Scientist: The target is a DUF3887 domain-containing protein from Planctomycetia: MRNLPAATSRGRITVFVVFSIGAVSAATSSAETYRSTPVPRDQLPYLPQIERFLDAVERADIGTAVDALQWTGDASSKLKQQLAGAATSLGKSDGHELIAVRRISPRLHQIYGAIHYEKQPLLFVLHPRYYAGAWRIQTVTFSADPKGMNDLAPLEPVAPASGERVAARF

The starting nanobody, numbered sequentially, is: EVQLVESGGGVVQPGGSLRLSCVASRIISSDSINAWYRQTPGNQRDWLATIVTEDNIKYADSVKGRFTVSRDNAKNTVYLQMNSLRPEDTALYYCRDAVEGYWGQGTLVTVSS

Predicted starting complex, target first:
Amino acid sequence: MRNLPAATSRGRITVFVVFSIGAVSAATSSAETYRSTPVPRDQLPYLPQIERFLDAVERADIGTAVDALQWTGDASSKLKQQLAGAATSLGKSDGHELIAVRRISPRLHQIYGAIHYEKQPLLFVLHPRYYAGAWRIQTVTFSADPKGMNDLAPLEPVAPASGERVAARF
Amino acid sequence: EVQLVESGGGVVQPGGSLRLSCVASRIISSDSINAWYRQTPGNQRDWLATIVTEDNIKYADSVKGRFTVSRDNAKNTVYLQMNSLRPEDTALYYCRDAVEGYWGQGTLVTVSS
Repeated sequence: MRNLPAATSRGRITVFVVFSIGAVSAATSSAETYRSTPVPRDQLPYLPQIERFLDAVERADIGTAVDALQWTGDASSKLKQQLAGAATSLGKSDGHELIAVRRISPRLHQIYGAIHYEKQPLLFVLHPRYYAGAWRIQTVTFSADPKGMNDLAPLEPVAPASGERVAARF
Repeated sequence: EVQLVESGGGVVQPGGSLRLSCVASRIISSDSINAWYRQTPGNQRDWLATIVTEDNIKYADSVKGRFTVSRDNAKNTVYLQMNSLRPEDTALYYCRDAVEGYWGQGTLVTVSS
């Protein structure tokens, strides 16, 4: 809805609180989607970076969160302002999770996460990209409106972290 | 640009209490997010607490129940009240503007008998 500045630098932010993301799919037959074998975390080398990002956002340590992405300039500043707005408006946080991944290609992935706030979840879509010998988070979008992120059907679950209880939903 | 100055550190016995202050060079408002960290020699800075709003304060498990964060916007000051101090709380304590990521210079707390 608000708090979405445009990105103008390397750490691209596609920022909009609008359901312009895959609002088409009616993902009803959920029974078939959770037959997918979860993707092992060692096949997703960028997960530690994303976990540091989500953990810092959950703590409302916005500077640390954006530093974990290694973004600079205007993109960094705009993301900080947006995340601060979410933290101050959504109430207390109570954990985060990685939900699903789409491996669009060997070098471009799409990964979904959530931070659980008192008022409603904050849903993240991140795009890790392999370029010049490293994985980097190319874009981050997020929305407090769960309806704007309903299309998870073609996605693969992320395997739980070692020692975590298995979350069975996609 | 934004300067954060911690004060109130010192030497205290185990079980004692101490209150740290952090004064900001810019106005602290109800929309500010402030955090406290600490650092022991040879280690990274450890997050202790973040104040998002007066009703939304998060603490690390290691200090929950012993440390309390508050702020006084009229004085541009954030506080860390530390109770039931232990020798392992000995560290350099930093305040931080959690949105922009600015750090203060730190204030030393020593807990020893």

Colleague: Every structure and binding outcome here comes from prediction, not measurement.

Scientist: The first step pairs I33V with T50Y. In CDR1, Ile33 rests against target Ala60, Ala84 and Thr88; in CDR2, Thr50 hydrogen-bonds to the backbone of target Arg59. What happens?

Colleague: Predicted binding is much weaker. Val33 reaches only Ala60, Tyr50 lies against Arg59 and Ala60 without the hydrogen bond, and binder Lys58 loses its bond to target Ser93. Valine may be too short, or tyrosine too bulky.

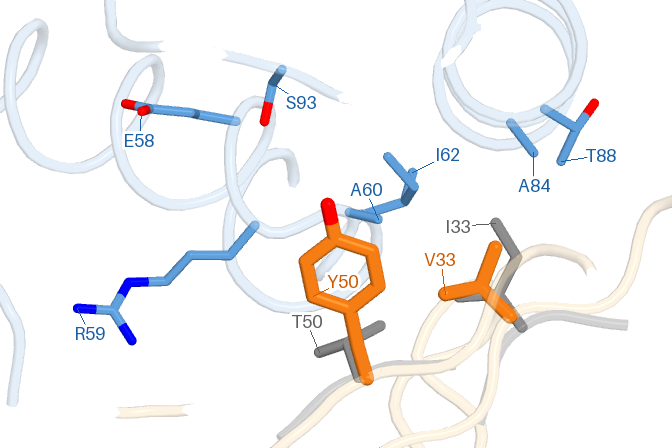
I33V and T50Y near target Arg59, Ala60, Ala84 and Thr88, with old side chains gray, new ones orange and target residues blue. Dashes in these pictures mark polar contacts in a single prediction; the discussion ignores those that don't recur across predictions.

Scientist: From the starting baseline again, what about I33M with V99Q? Val99, in CDR3, touches target Lys80 and Ala84.

Colleague: The pair gives much weaker predicted binding. Met33 meets target Ile62 and Ala84, leaving Ala60 and Thr88. Gln99 trades Lys80 for a backbone bond to target Gly63, and binder Arg96 gains a salt bridge to target Asp67. These gains apparently cannot replace the original fit.

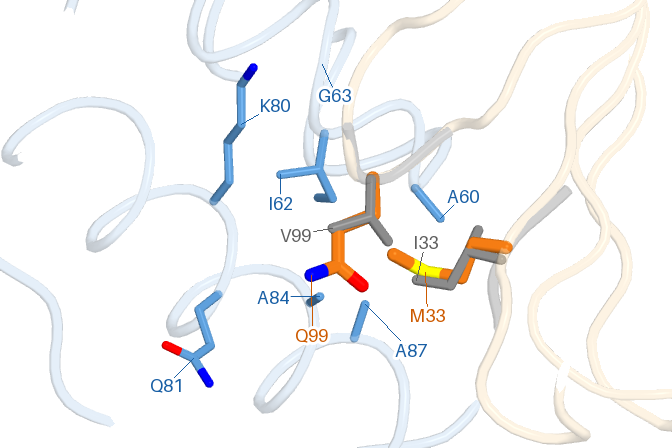
I33M and V99Q near target Ile62, Gly63, Lys80 and Ala84.

Scientist: And I33L with V99I, keeping those same contact positions branched and hydrophobic?

Colleague: Again, predicted binding is much weaker. Leu33 retains only target Thr88, while Ile99 keeps Ala84 and exchanges Lys80 for the Gly63 backbone bond. Shape seems to matter beyond hydrophobicity.

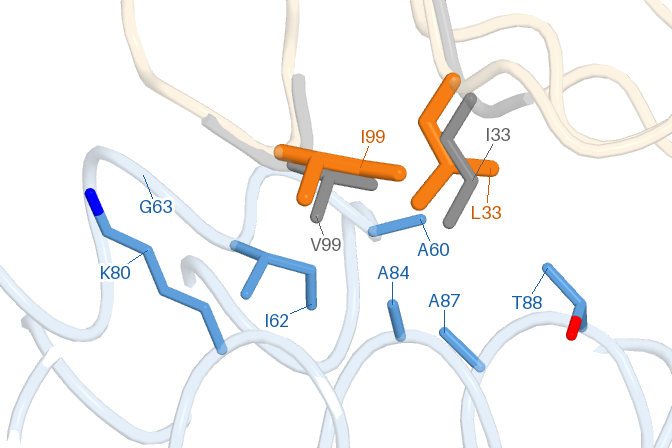
I33L and V99I near target Gly63, Ala84 and Thr88.

Scientist: Next come D55S and A98P. Asp55, in CDR2, grazes target Lys92; Ala98, in CDR3, bonds backbone to backbone with target Ile62 and Gly63.

Colleague: Predicted binding weakens. Ser55's backbone bonds to Lys92. Pro98 keeps the Gly63 bond but not the Ile62 one, plausibly because proline has no amide hydrogen. Binder Val99 and Glu100 also lose their respective contacts with target Ala84 and Lys80.

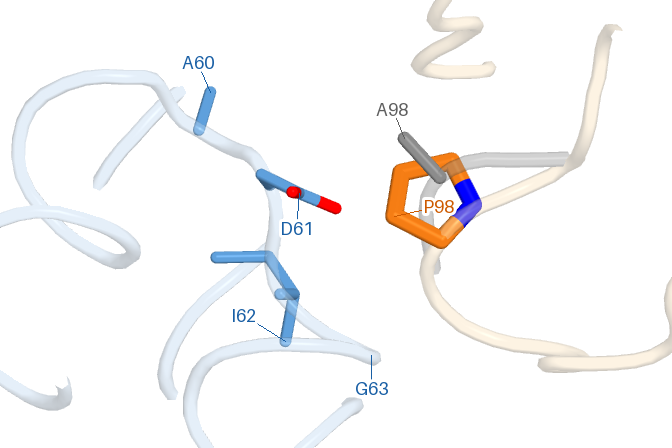
A98P beside target Ile62 and Gly63.

Scientist: What about R96G with A98L, at that backbone pairing? CDR3's Arg96 forms a salt bridge with target Asp61 and a hydrogen bond with Thr64.

Colleague: Predicted binding becomes much weaker, with no reliable placement of the nanobody. Glycine cannot supply arginine's charge, and leucine may crowd the backbone pairing.

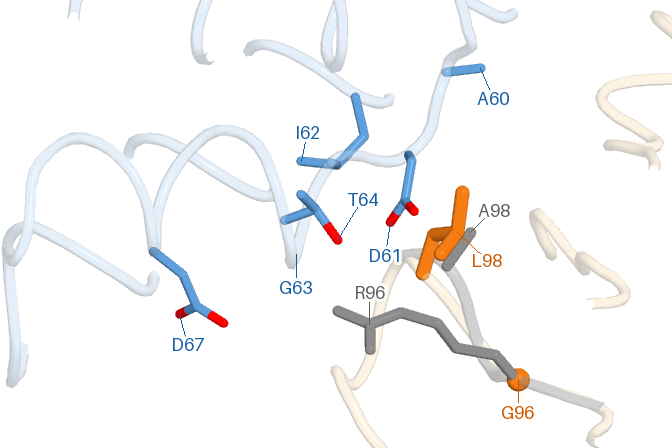
R96G and A98L, overlaid on the earlier design's pose, near target Asp61, Ile62 and Thr64.

Scientist: Take N56T and E100K. CDR2's Asn56 bonds to target Gly91's backbone and touches Lys92; Glu100's backbone, in CDR3, bonds to target Lys80.

Colleague: That yields weaker predicted binding. Thr56 keeps only the Lys92 contact, and Lys100 just brushes Lys80. Threonine may not reach Gly91, and the lysines may repel each other.

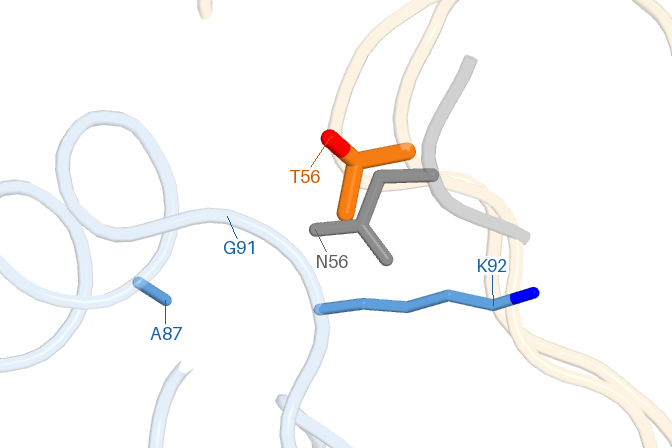
N56T beside target Gly91 and Lys92.

Scientist: How do T53Y and D55Y fare? These CDR2 residues only skim target Thr88 and Lys92, respectively.

Colleague: Predicted binding is much weaker, and the complex has no dependable arrangement. Light contact need not mean room for aromatic rings, though the cause is unclear.

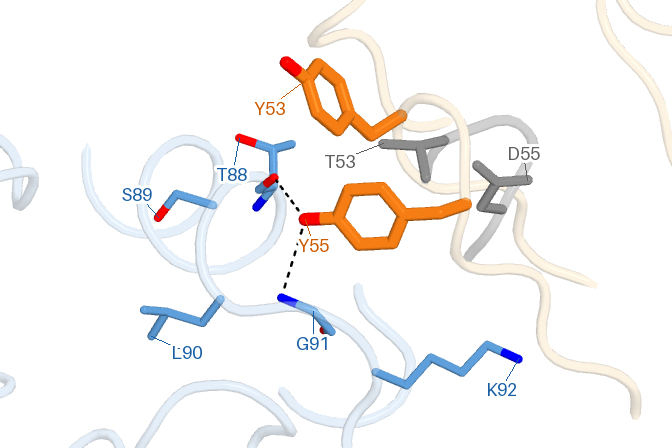
T53Y and D55Y near target Thr88, Gly91 and Lys92.

Scientist: Suppose I33L returns, at target Ala60, Ala84 and Thr88, with T50Q at the Arg59 backbone bond?

Colleague: Much weaker predicted binding follows, again without a trustworthy pose. Glutamine can hydrogen-bond but may be too long here, and leucine's share of the loss is unknown.

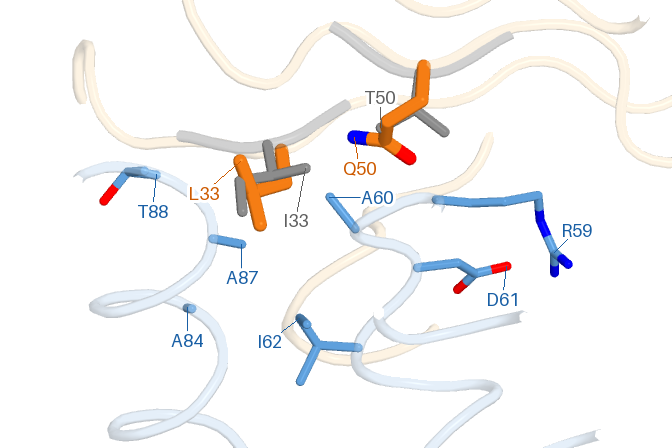
I33L and T50Q near target Arg59, Ala60 and Thr88.

Scientist: Now N34F with A98T. CDR1's Asn34 has no consistent target contact, while Ala98 pairs with the backbone of target Ile62 and Gly63.

Colleague: Predicted binding is stronger, and this becomes the baseline. Thr98 nestles against target Asp61 and Ile62 and keeps the Gly63 bond; framework Trp47 also gains Asp61. That comes despite binder Ile33, Val99 and Glu100 losing their respective holds on target Ala60, Ala84 and Lys80. Threonine may fill the space better, but Phe34, though without steady contact, could help indirectly.

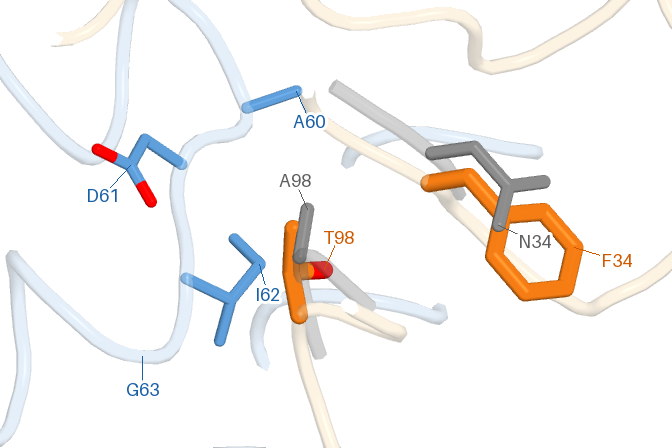
A98T and N34F, with target Asp61, Ile62 and Gly63.

Scientist: On that baseline, what do D55E and V99I do? Asp55's backbone now bonds to target Lys92, and Val99 lightly touches target Lys80, Gln81 and Ala84.

Colleague: They weaken predicted binding. Ile99 gains a backbone bond to Lys80 and firmer contact with Ala84, but Glu55 loses the Lys92 bond. Perhaps that loss outweighs the gains.

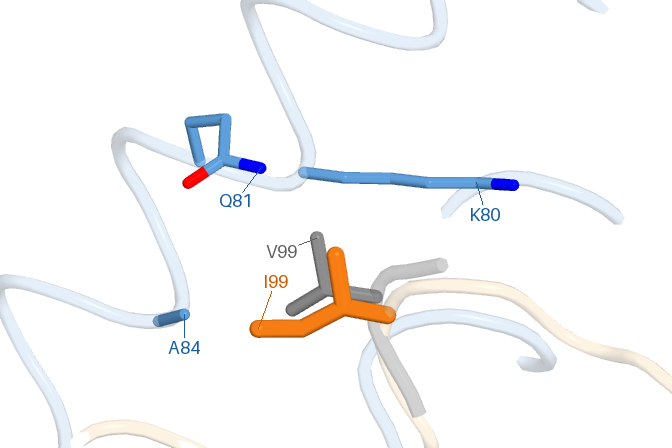
V99I beside target Lys80, Gln81 and Ala84.

Scientist: And T50M with E100T? Thr50 bonds to target Arg59's backbone and touches Ala60; Glu100 now has no regular partner.

Colleague: Predicted binding ends up much weaker. Met50 sits against target Ile62 and Ala84 instead, and Thr100 finds no steady partner. Binder Asn56 loses target Lys92, and binder Lys58 loses target Arg59 and Ser93, suggesting that Thr50 helps position CDR2.

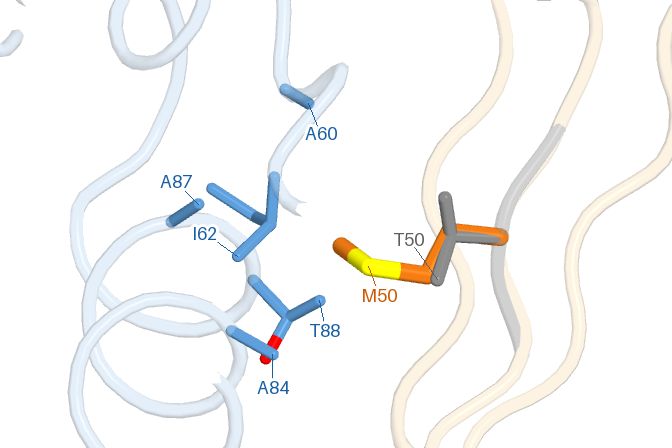
T50M near target Ala60, Ile62 and Ala84, with the old binder overlaid on the new pose.

Scientist: Consider I33K and D55V. Ile33 now touches target Ala84 and Thr88, and Asp55 has its backbone bond to target Lys92.

Colleague: The prediction is much weaker binding, with no settled pose. Burying lysine's charge against a largely nonpolar patch is probably costly, and valine may disturb the CDR2 turn.

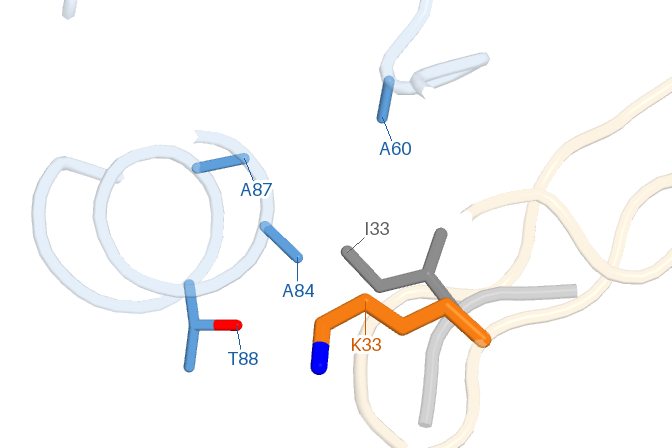
I33K near target Ala60, Ala84 and Thr88.

Scientist: What of D31G with N56M? CDR1's Asp31 brushes target Thr88, and Asn56 holds target Gly91 and Lys92.

Colleague: Here predicted binding is much weaker. Gly31 has no lasting contact, and Met56 touches Gly91 without bonding to it. As with threonine, losing asparagine's amide may matter.

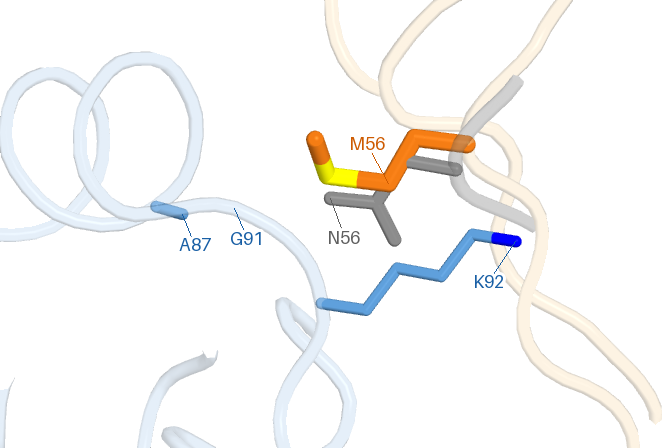
N56M beside target Gly91 and Lys92.

Scientist: Then V52I and D55K? CDR2's Val52 leans on target Thr88, and Asp55 bonds to target Lys92.

Colleague: Predicted binding comes out weaker. Ile52 adds target Ala60 and Ala87, and Lys55 keeps the backbone bond, so the contacts don't explain it. Repulsion from Lys92 is one possibility.

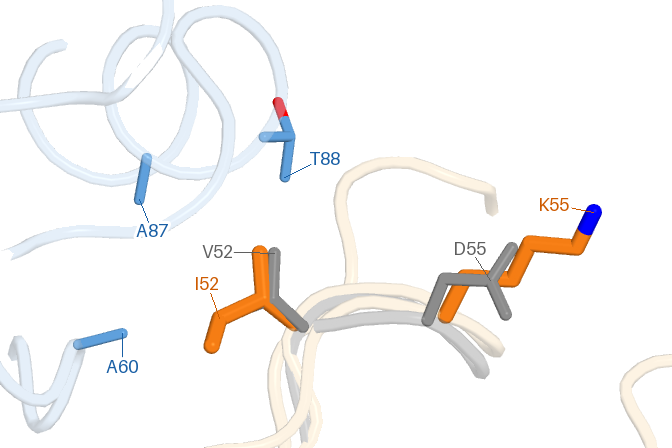
V52I and D55K, with target Ala60, Ala87 and Thr88.

Scientist: How about R96S with V99D? In this baseline Arg96 forms a salt bridge with target Asp67, while Val99 skims target Lys80, Gln81 and Ala84.

Colleague: These leave predicted binding much weaker. Ser96 has no stable contact, and Asp99 only grazes Lys80 and Ala84. As with glycine, removing the positive charge near target aspartates is a likely cost.

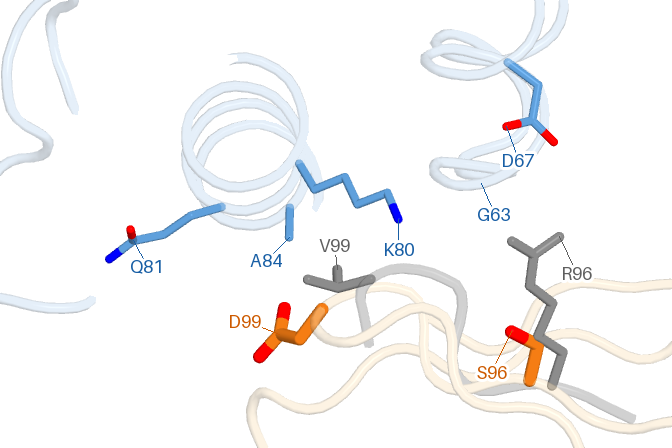
R96S and V99D near target Asp67, Lys80 and Ala84.

Scientist: Next are T50V and T98M. Thr50 holds target Arg59 and Ala60; Thr98 meets target Asp61, Ile62 and Gly63.

Colleague: Predicted binding is much weaker. The nanobody shifts, leaving Val50 grazing target Ala84 and Thr88, and Met98 with only a backbone bond to Ile62. Framework Tyr37 and Trp47 lose target Asp61 and Arg59, respectively. Valine resembles threonine without its hydroxyl, so that group may matter, though methionine's length could also be responsible.

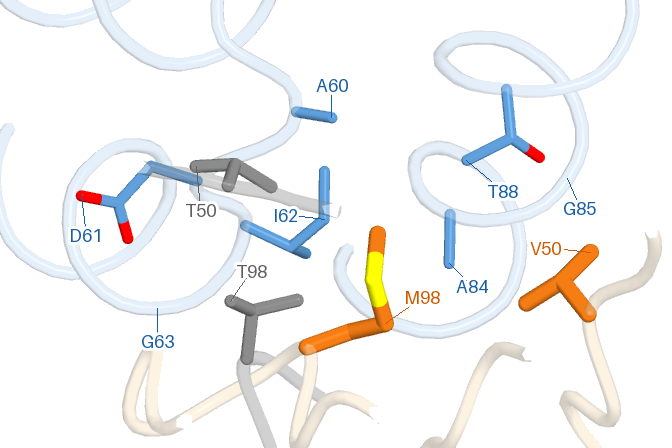
T50V and T98M near target Asp61, Ile62, Ala84 and Thr88.

Scientist: And S29T in CDR1 with G101D in CDR3? Neither old residue touches the target consistently.

Colleague: Predicted binding strengthens, giving a new baseline. Thr29 still lacks steady contact, but Asp101 forms a salt bridge with target Lys80, despite lying near the like-charged Asp67. Binder Thr98 gains hydrogen bonds to target Asp61 and the Ile62 backbone. The bridge may steady CDR3, although Thr29 could contribute.

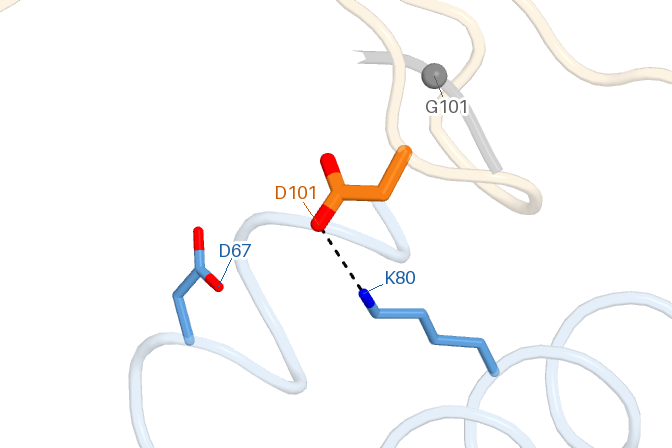
G101D near target Asp67 and Lys80.

Scientist: From there, what about V52I with T98F? Val52 touches target Thr88, and Thr98 bonds to target Asp61, Ile62 and Gly63.

Colleague: The result is much weaker predicted binding. Ile52 again adds target Ala60 and Ala87, but Phe98 merely rests on Ile62. Binder Asn56 loses target Gly91 and Lys92, and binder Arg96 its bond to target Thr64. The ring probably cannot fit where threonine bonds.

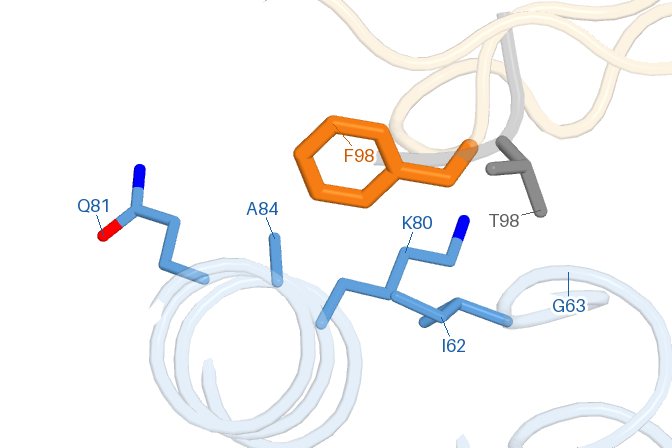
T98F near target Ile62 and Gly63, with the old binder overlaid on the new pose.

Scientist: Which design is best overall?

Colleague: The one carrying S29T, N34F, A98T and G101D, with a confidently modelled interface and much stronger predicted binding than the start: EVQLVESGGGVVQPGGSLRLSCVASRIITSDSIFAWYRQTPGNQRDWLATIVTEDNIKYADSVKGRFTVSRDNAKNTVYLQMNSLRPEDTALYYCRDTVEDYWGQGTLVTVSS

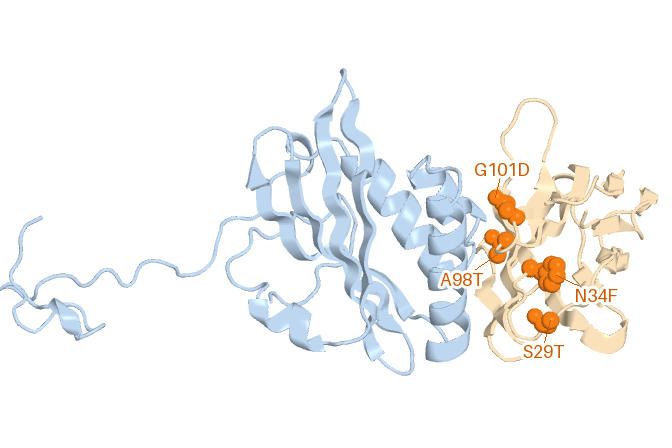
The final complex, with the target pale blue, the binder pale orange and side chains that differ from the start as orange spheres.

Scientist: So what does this target want?

Colleague: The predictions favor close hydrogen bonding along target Arg59 to Gly63, supplied by small hydroxyl-bearing threonines at binder positions 50 and 98 and by framework Tyr37, with Trp47 packed alongside. They favor complementary charges: binder Arg96 for target Asp67, and binder Asp101 for target Lys80. Compact, branched hydrophobic side chains at binder positions 33, 52 and 99 suit target Ala84 and Thr88, while binder Asp55, Asn56 and Lys58 provide hydrogen bonds to the target's Gly91 to Ser93 loop.

They disfavor bulk at binder positions 50 and 98, removing Arg96 or Asn56, and even conservative changes to Ile33. Because replacements always come in pairs, these preferences are inferences, and extra contacts alone do not ensure stronger predicted binding.